# Tuning a minibinder against a bacterial regulator

An arginine on one of the target's helices was the landmark of this site, flanked by a histidine, a leucine and a serine, with a lysine and a glutamate on a neighbouring helix. The target was a putative bacterial transcriptional regulator, and the binder a 94-residue helical miniprotein.

Target sequence: MIRYHLKHLIADLELKLGQRVSLKEISEKTGIHLSTLSRIANQKAANTTIGNLEKICLFFDCSIGDLVEILPDQEGISQKQAK

Starting binder: SPREIADAILERVIGHMVNVVEEMAEKFGLSPEEKEALYDILERVEKSGVMGEGAAKGDLRLAAEALRKKFLEILEERFREFVSRKIDEFLAEQ

A model of the two together, with the target as the first chain:
């Protein structure tokens, strides 16, 4: 399964800038719909596009690995879920 | 600021609707494809701009009601189209 670190990136950016960064602002700057960003922030975006991930990474000046983490599925033997 | 208030309203209303879609999928046993169809409707509501007046006025209720009306309007149309098509197909096979 995929976990998105969008909320973490927002929090880090807010700390760096000393001001709030809203999802709506990110939406306007990236052209990504607010509903899509909301889904990503809340881990409800199983099938977002690579193009959207690129736009988000460019906005935060971060790598894809800073935004996306691949986690083991909850199925199977627990040693397979040790990641 | 009026802009910050408008942004917050849009985020709250859209974020709540994301939660509602997830609840609907659970309650009605929706397939992944069916859940994505609901998210497509939400995206179309966002594109339609119907929440804009409420957001600009700082009126959460107005924005939420606009979302509800448009979302249900599109959903009803899609259900109506699907059922009509299935009935038409059945009749064509007779």
């Amino acid at each position: 399964m995929i976990r998105y670190h969008l909320k973490h990136l927002i929090a880090d950016l807010e700390l760096k800038l000393g001001q709030r960064v809203s999802l709506k602002e990110i939406s306007e700057k990236t052209g990504i719909h607010l509903s899509t960003l909301s889904r990503i922030a809340n881990q409800k975006a199983a099938n977002t596009t690579i193009g959207n991930l690129e736009k988000i990474c460019l906005f935060f000046d971060c790598s894809i690995g800073d935004l996306v983490e691949i986690l083991p599925d909850q199925e199977g033997i627990s040693q397979k879920q040790a990641k | 600021s009026p802009r910050e208030i408008a942004d917050a309203i849009l985020e709250r209303v859209i974020g709540h609707m994301v939660n509602v879609v997830e609840e609907m999928a659970e309650k009605f046993g929706l397939s992944p494809e069916e859940k994505e169809a609901l998210y497509d409707i939400l995206e179309r509501v966002e594109k339609s701009g119907v929440m804009g007046e409420g957001a600009a006025k700082g009126d959460l209720r107005l924005a939420a009601e606009a979302l509800r009306k448009k979302f249900l309007e599109i959903l009803e149309e899609r259900f109506r189209e699907f059922v009509s098509r299935k009935i038409d197909e059945f009749l064509a096979e007779q």

All structures and outcomes here were computed from structure predictions, not measured in an assay. The binder's first two helices formed the interface, with its E36, Y39 and V18 around that arginine, target R39. Each candidate carried mutations in the template, the best binder up to that point.

## 1. Y39→S

Y39→S was predicted to be highly detrimental to binding. The tyrosine, in helix 2, had rested against target R39, and with serine no reliable complex emerged. An aromatic ring offers arginine a broad surface, which serine was probably too small to replace.

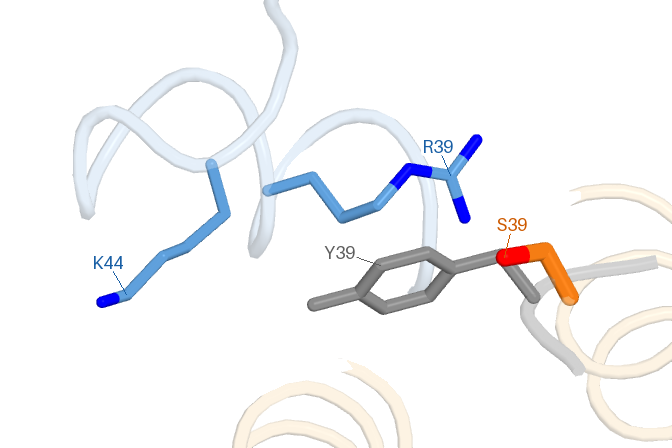
Y39→S near target R39 and K44, with the old side chain gray, the new one orange and target residues blue. Each close-up shows one of several predicted models, with close polar atoms joined by dashes; the discussion ignores those that don't recur across predictions.

## 2. D7→Q and Y39→N

Next came D7→Q with Y39→N, which badly hurt predicted binding. D7, in helix 1, had lain against target K24, near the like-charged E28. The docking became uncertain, plausibly through losing the ring again, although the mutations could not be separated.

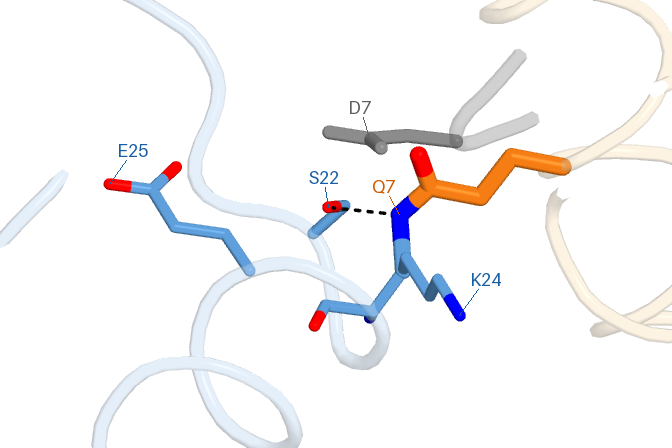
D7→Q near target S22, K24 and E25.

## 3. Y39→L and E46→P

For Y39→L with E46→P, predicted affinity fell steeply. The model could not place this binder with confidence. E46, in helix 2, had touched target H33 and L34 and hydrogen-bonded to the L34 and S35 backbone and the S35 side chain. Proline cannot make those bonds and strains helices, but the missing tyrosine may have sufficed.

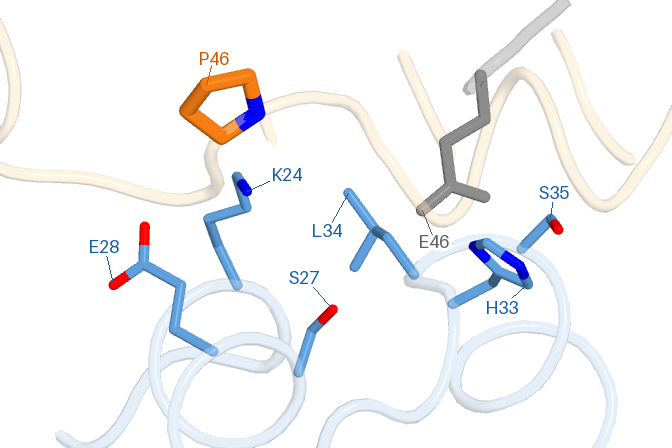
E46→P, overlaid on the template's pose, near target H33, L34 and S35.

## 4. V18→A, E36→Q and E43→Q

The predicted outcome of V18→A, E36→Q and E43→Q was a large loss of affinity. V18 had contacted target R39 and K44, E36 had formed a salt bridge with R39, and E43 had hydrogen-bonded to target H33. No dependable pose remained. Removing both packing and charge around R39 was a possible cause.

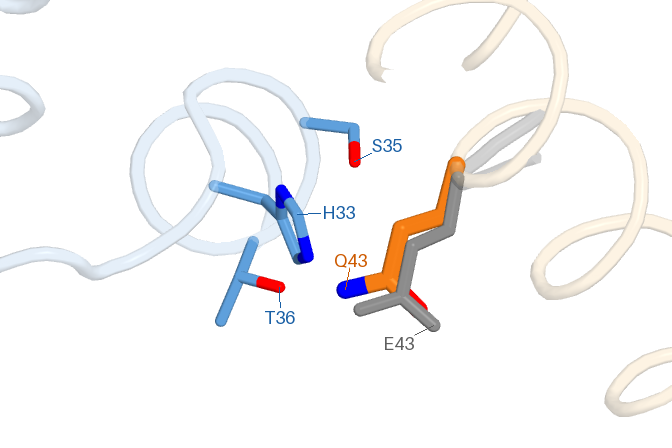
E43→Q, overlaid on the template's pose, near target H33, S35 and T36.

## 5. D40→A, R44→A and G52→D

D40→A, R44→A and G52→D were together likely beneficial for binding, and this candidate became the template. None of these positions touched the target consistently, before or after, so contacts did not explain the gain. The alanines may have steadied helix 2; position 52 lay in helix 3.

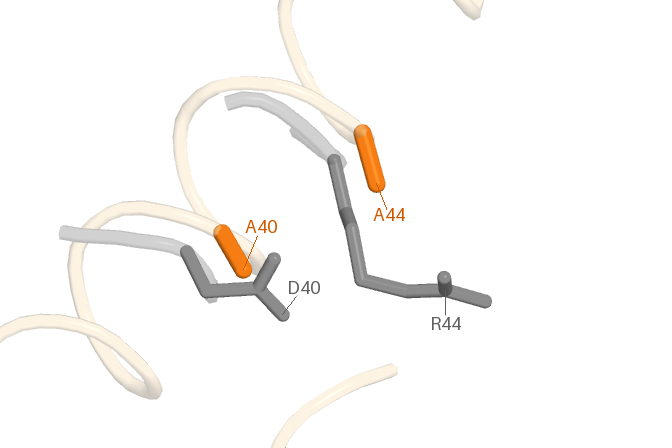
D40→A and R44→A, with no target residue close enough to draw.

## 6. D7→Y, L42→M and E43→R

Combining D7→Y, L42→M and E43→R left predicted binding about the same, and the template stayed. Y7 exchanged D7's hydrogen bond to target S22 for one to E28, while binder E11 lost its S22 contact and its bond to the K24 backbone. M42 preserved leucine's packing on target S35. R43 still touched target H33 but brought positive charge near R39. Gains and losses may have cancelled.

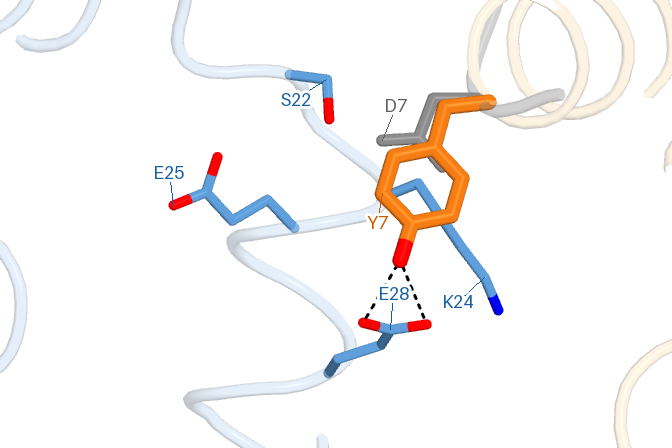
D7→Y near target S22, K24, E25 and E28.

## 7. R3→K and E46→F

With R3→K and E46→F, predicted affinity dropped sharply. K3, in helix 1, kept the salt bridge to target E28, though close to the positive K24. F46 touched only target L34, giving up all of glutamate's hydrogen bonds, and binder L42 left target S35. The lost bonds were the likelier cause, since a phenyl ring cannot satisfy backbone amides.

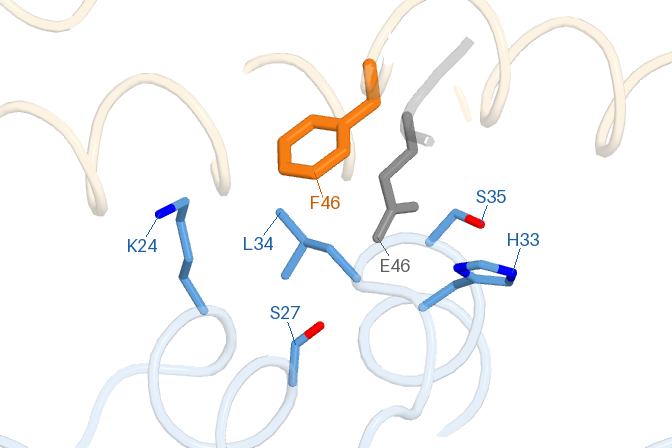
E46→F near target H33, L34 and S35.

## 8. E36→Y

E36→Y gave a predicted loss of affinity. The tyrosine reached target N47, packing against it and bonding to its side chain and backbone, but the salt bridge to R39 was gone. The charge pair was apparently worth more.

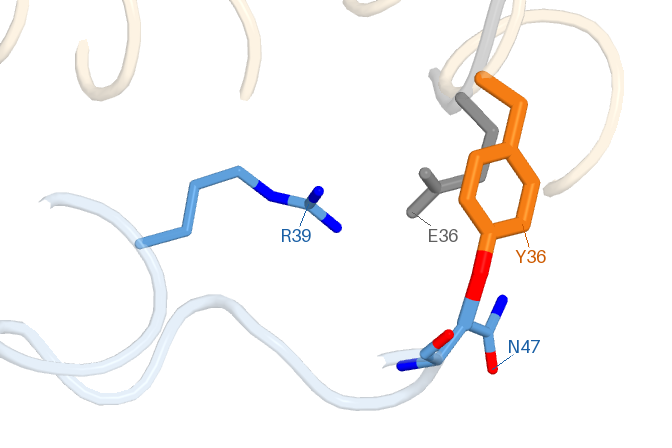
E36→Y near target R39 and N47.

## 9. L42→R

L42→R was expected to be severely detrimental. Leucine had packed against target S35; with arginine, no convincing complex formed. A long cationic side chain probably fitted poorly in this close-packed spot near target R39.

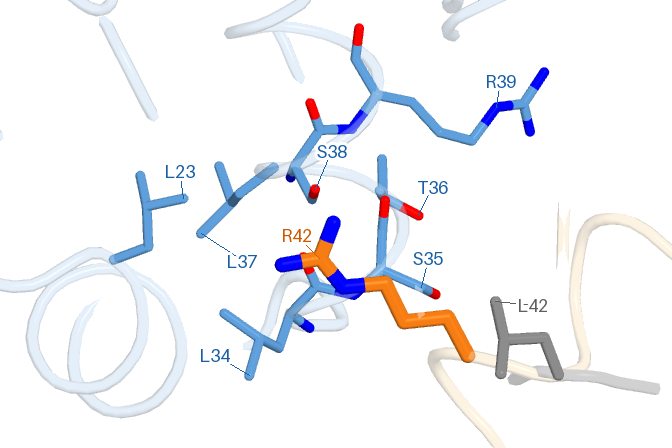
L42→R, overlaid on the template's pose, near target L34, S35, S38 and R39.

## 10. D7→L

Then came D7→L, which hurt modelled binding. Leucine lay against target K24 and E25 but could not keep the hydrogen bond to S22, and binder E11 lost the same contacts as in candidate 6. There, tyrosine had found another polar partner, which may be what leucine lacked.

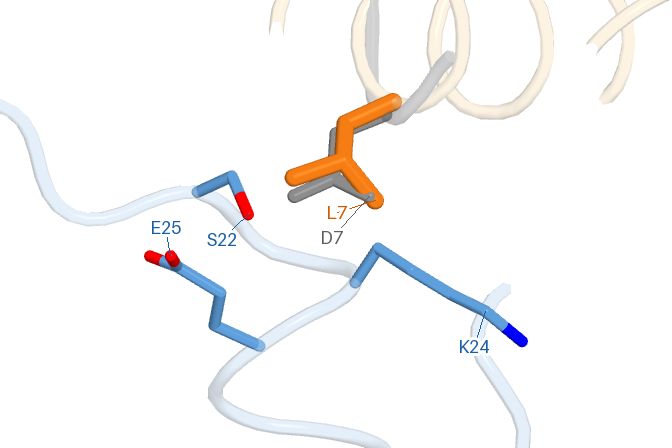
D7→L near target S22, K24 and E25.

## 11. L10→E, Y39→W and L42→H

For L10→E, Y39→W and L42→H, predicted affinity fell. E10, in helix 1, turned packing against target K24 into a salt bridge. W39 kept an aromatic contact with target R39 and added S35, which H42 only grazed. Binder E46 lost its packing on target H33 and L34. Looser packing along helix 2 may have been responsible.

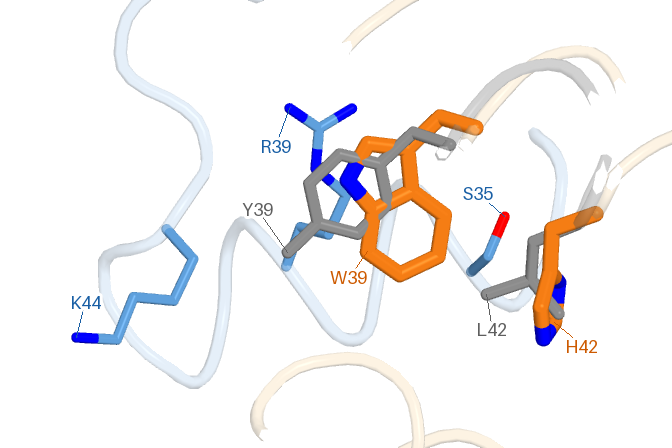
Y39→W and L42→H near target S35, R39 and K44.

## 12. R3→K, D7→Y and Y39→D

The prediction for R3→K, D7→Y and Y39→D was a large loss of affinity. K3 disengaged from target E28, which bonded to Y7 instead. D39 formed a salt bridge with target R39, but binder E36 lost its own, and binder K35 came near that arginine. An acid seemed a poor substitute for the ring, though it was not tested alone.

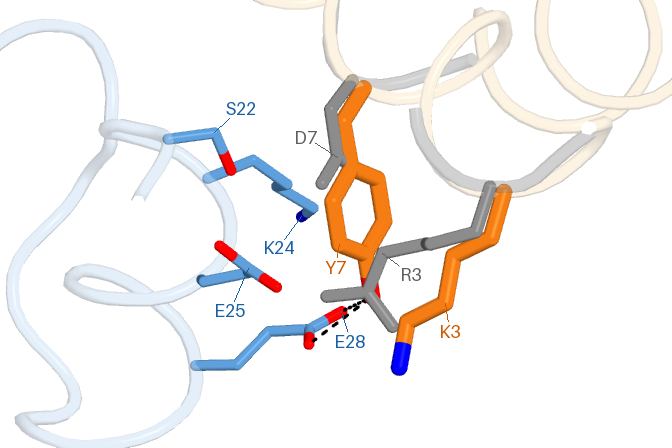
D7→Y and R3→K near target S22, K24, E25 and E28.

## 13. K70→I

K70→I was likely beneficial for binding and was carried into the template. Neither side chain, in helix 4, made lasting target contact. Binder E43 regained a hydrogen bond to target H33, so the effect was presumably indirect, perhaps through the binder's own packing.

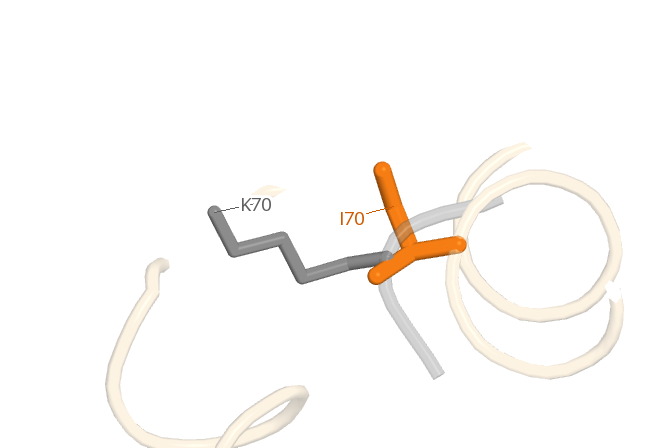
K70→I, with no target residue close enough to draw.

## 14. I14→W

Turning to I14→W, predicted binding suffered greatly. Tryptophan, in helix 1, touched target L34 and S35 just as isoleucine had, but binder L42 lost S35 and E43 lost its bond to target H33. The bulky indole probably pushed helix 2 away.

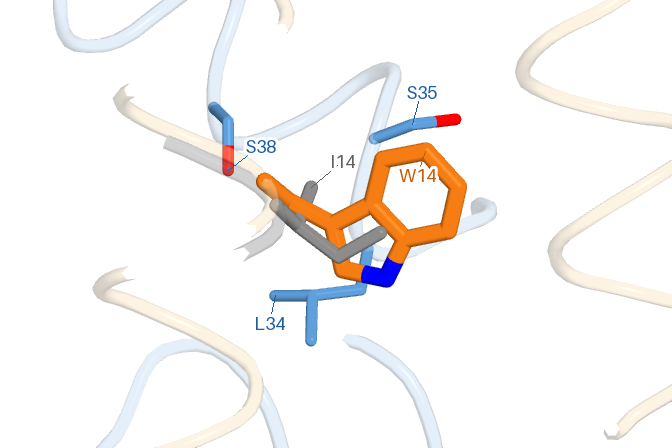
I14→W near target L34, S35 and S38.

## 15. V18→Q

With V18→Q, predicted affinity plunged. Valine, in helix 1, had nestled against target R39 and K44, whereas glutamine yielded no trustworthy pose. Taken with the alanine in candidate 4, this suggested a need for compact nonpolar bulk against their aliphatic stems.

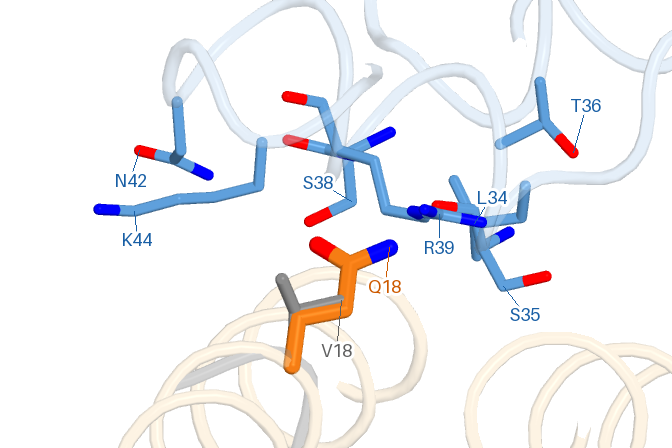
V18→Q, overlaid on the template's pose, near target S38, R39 and K44.

## 16. R3→H, L10→E and E11→I

R3→H, L10→E and E11→I brought a predicted loss of affinity. H3 lost the salt bridge to target E28, while E10 again paired with target K24. I11 packed on target L23, K24 and L34 but could not reproduce glutamate's bonds to the L23 and K24 backbone. The new charge pair apparently did not compensate.

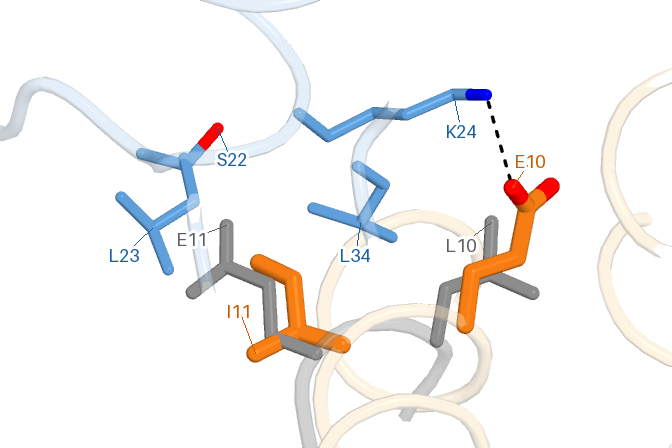
E11→I and L10→E near target S22, L23, K24 and L34.

## 17. R3→K and K47→A

R3→K with K47→A was likely beneficial, and both were kept. K3 maintained the salt bridge to target E28. In helix 2, K47 had no persistent contact in the template and A47 merely brushed target H33, while binder E43 lost its hydrogen bond to H33. These contacts did not account for the gain.

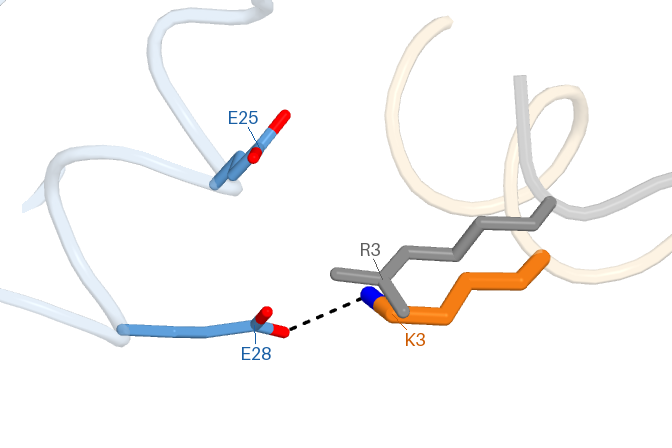
R3→K near target E25 and E28.

## What the target wants

Candidate 17 was the best overall, with a confidently modelled interface and predicted binding far better than at the start. It carried R3→K, D40→A, R44→A, K47→A, G52→D and K70→I.

Final binder: SPKEIADAILERVIGHMVNVVEEMAEKFGLSPEEKEALYAILEAVEASGVMDEGAAKGDLRLAAEALRKIFLEILEERFREFVSRKIDEFLAEQ

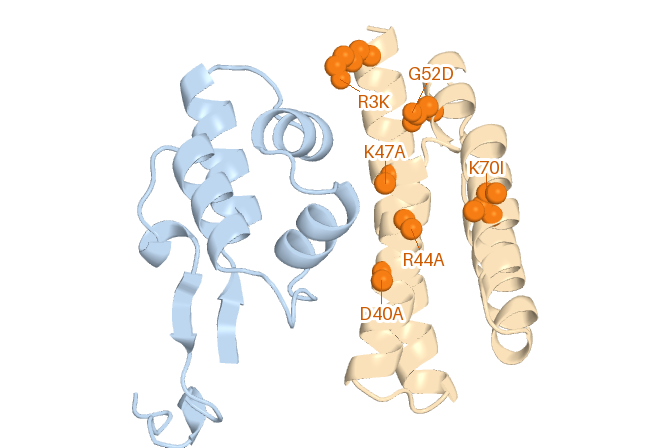
The final complex, target pale blue and binder pale orange, with side chains that differ from the start as orange spheres.

The predictions favored surrounding target R39 with a tyrosine at binder position 39, an acid at 36 and a valine at 18. Against target L34 and S35, they favored medium-sized hydrophobic residues at 14 and 42. Glutamates at 11 and 46 bonded to the target backbone, although neither was mutated alone. Toward the edge, the preferred arrangement was a positive residue at 3 for target E28, a hydrogen-bonding one at 7 and leucine at 10 against target K24.

They disfavored losing the ring at 39 or the charge at 36, extra bulk at 14, glutamine at 18 and arginine at 42. New salt bridges did not rescue candidates that gave up existing contacts. The predicted gains all came from preserving the central side chains while changing the periphery or positions away from the interface.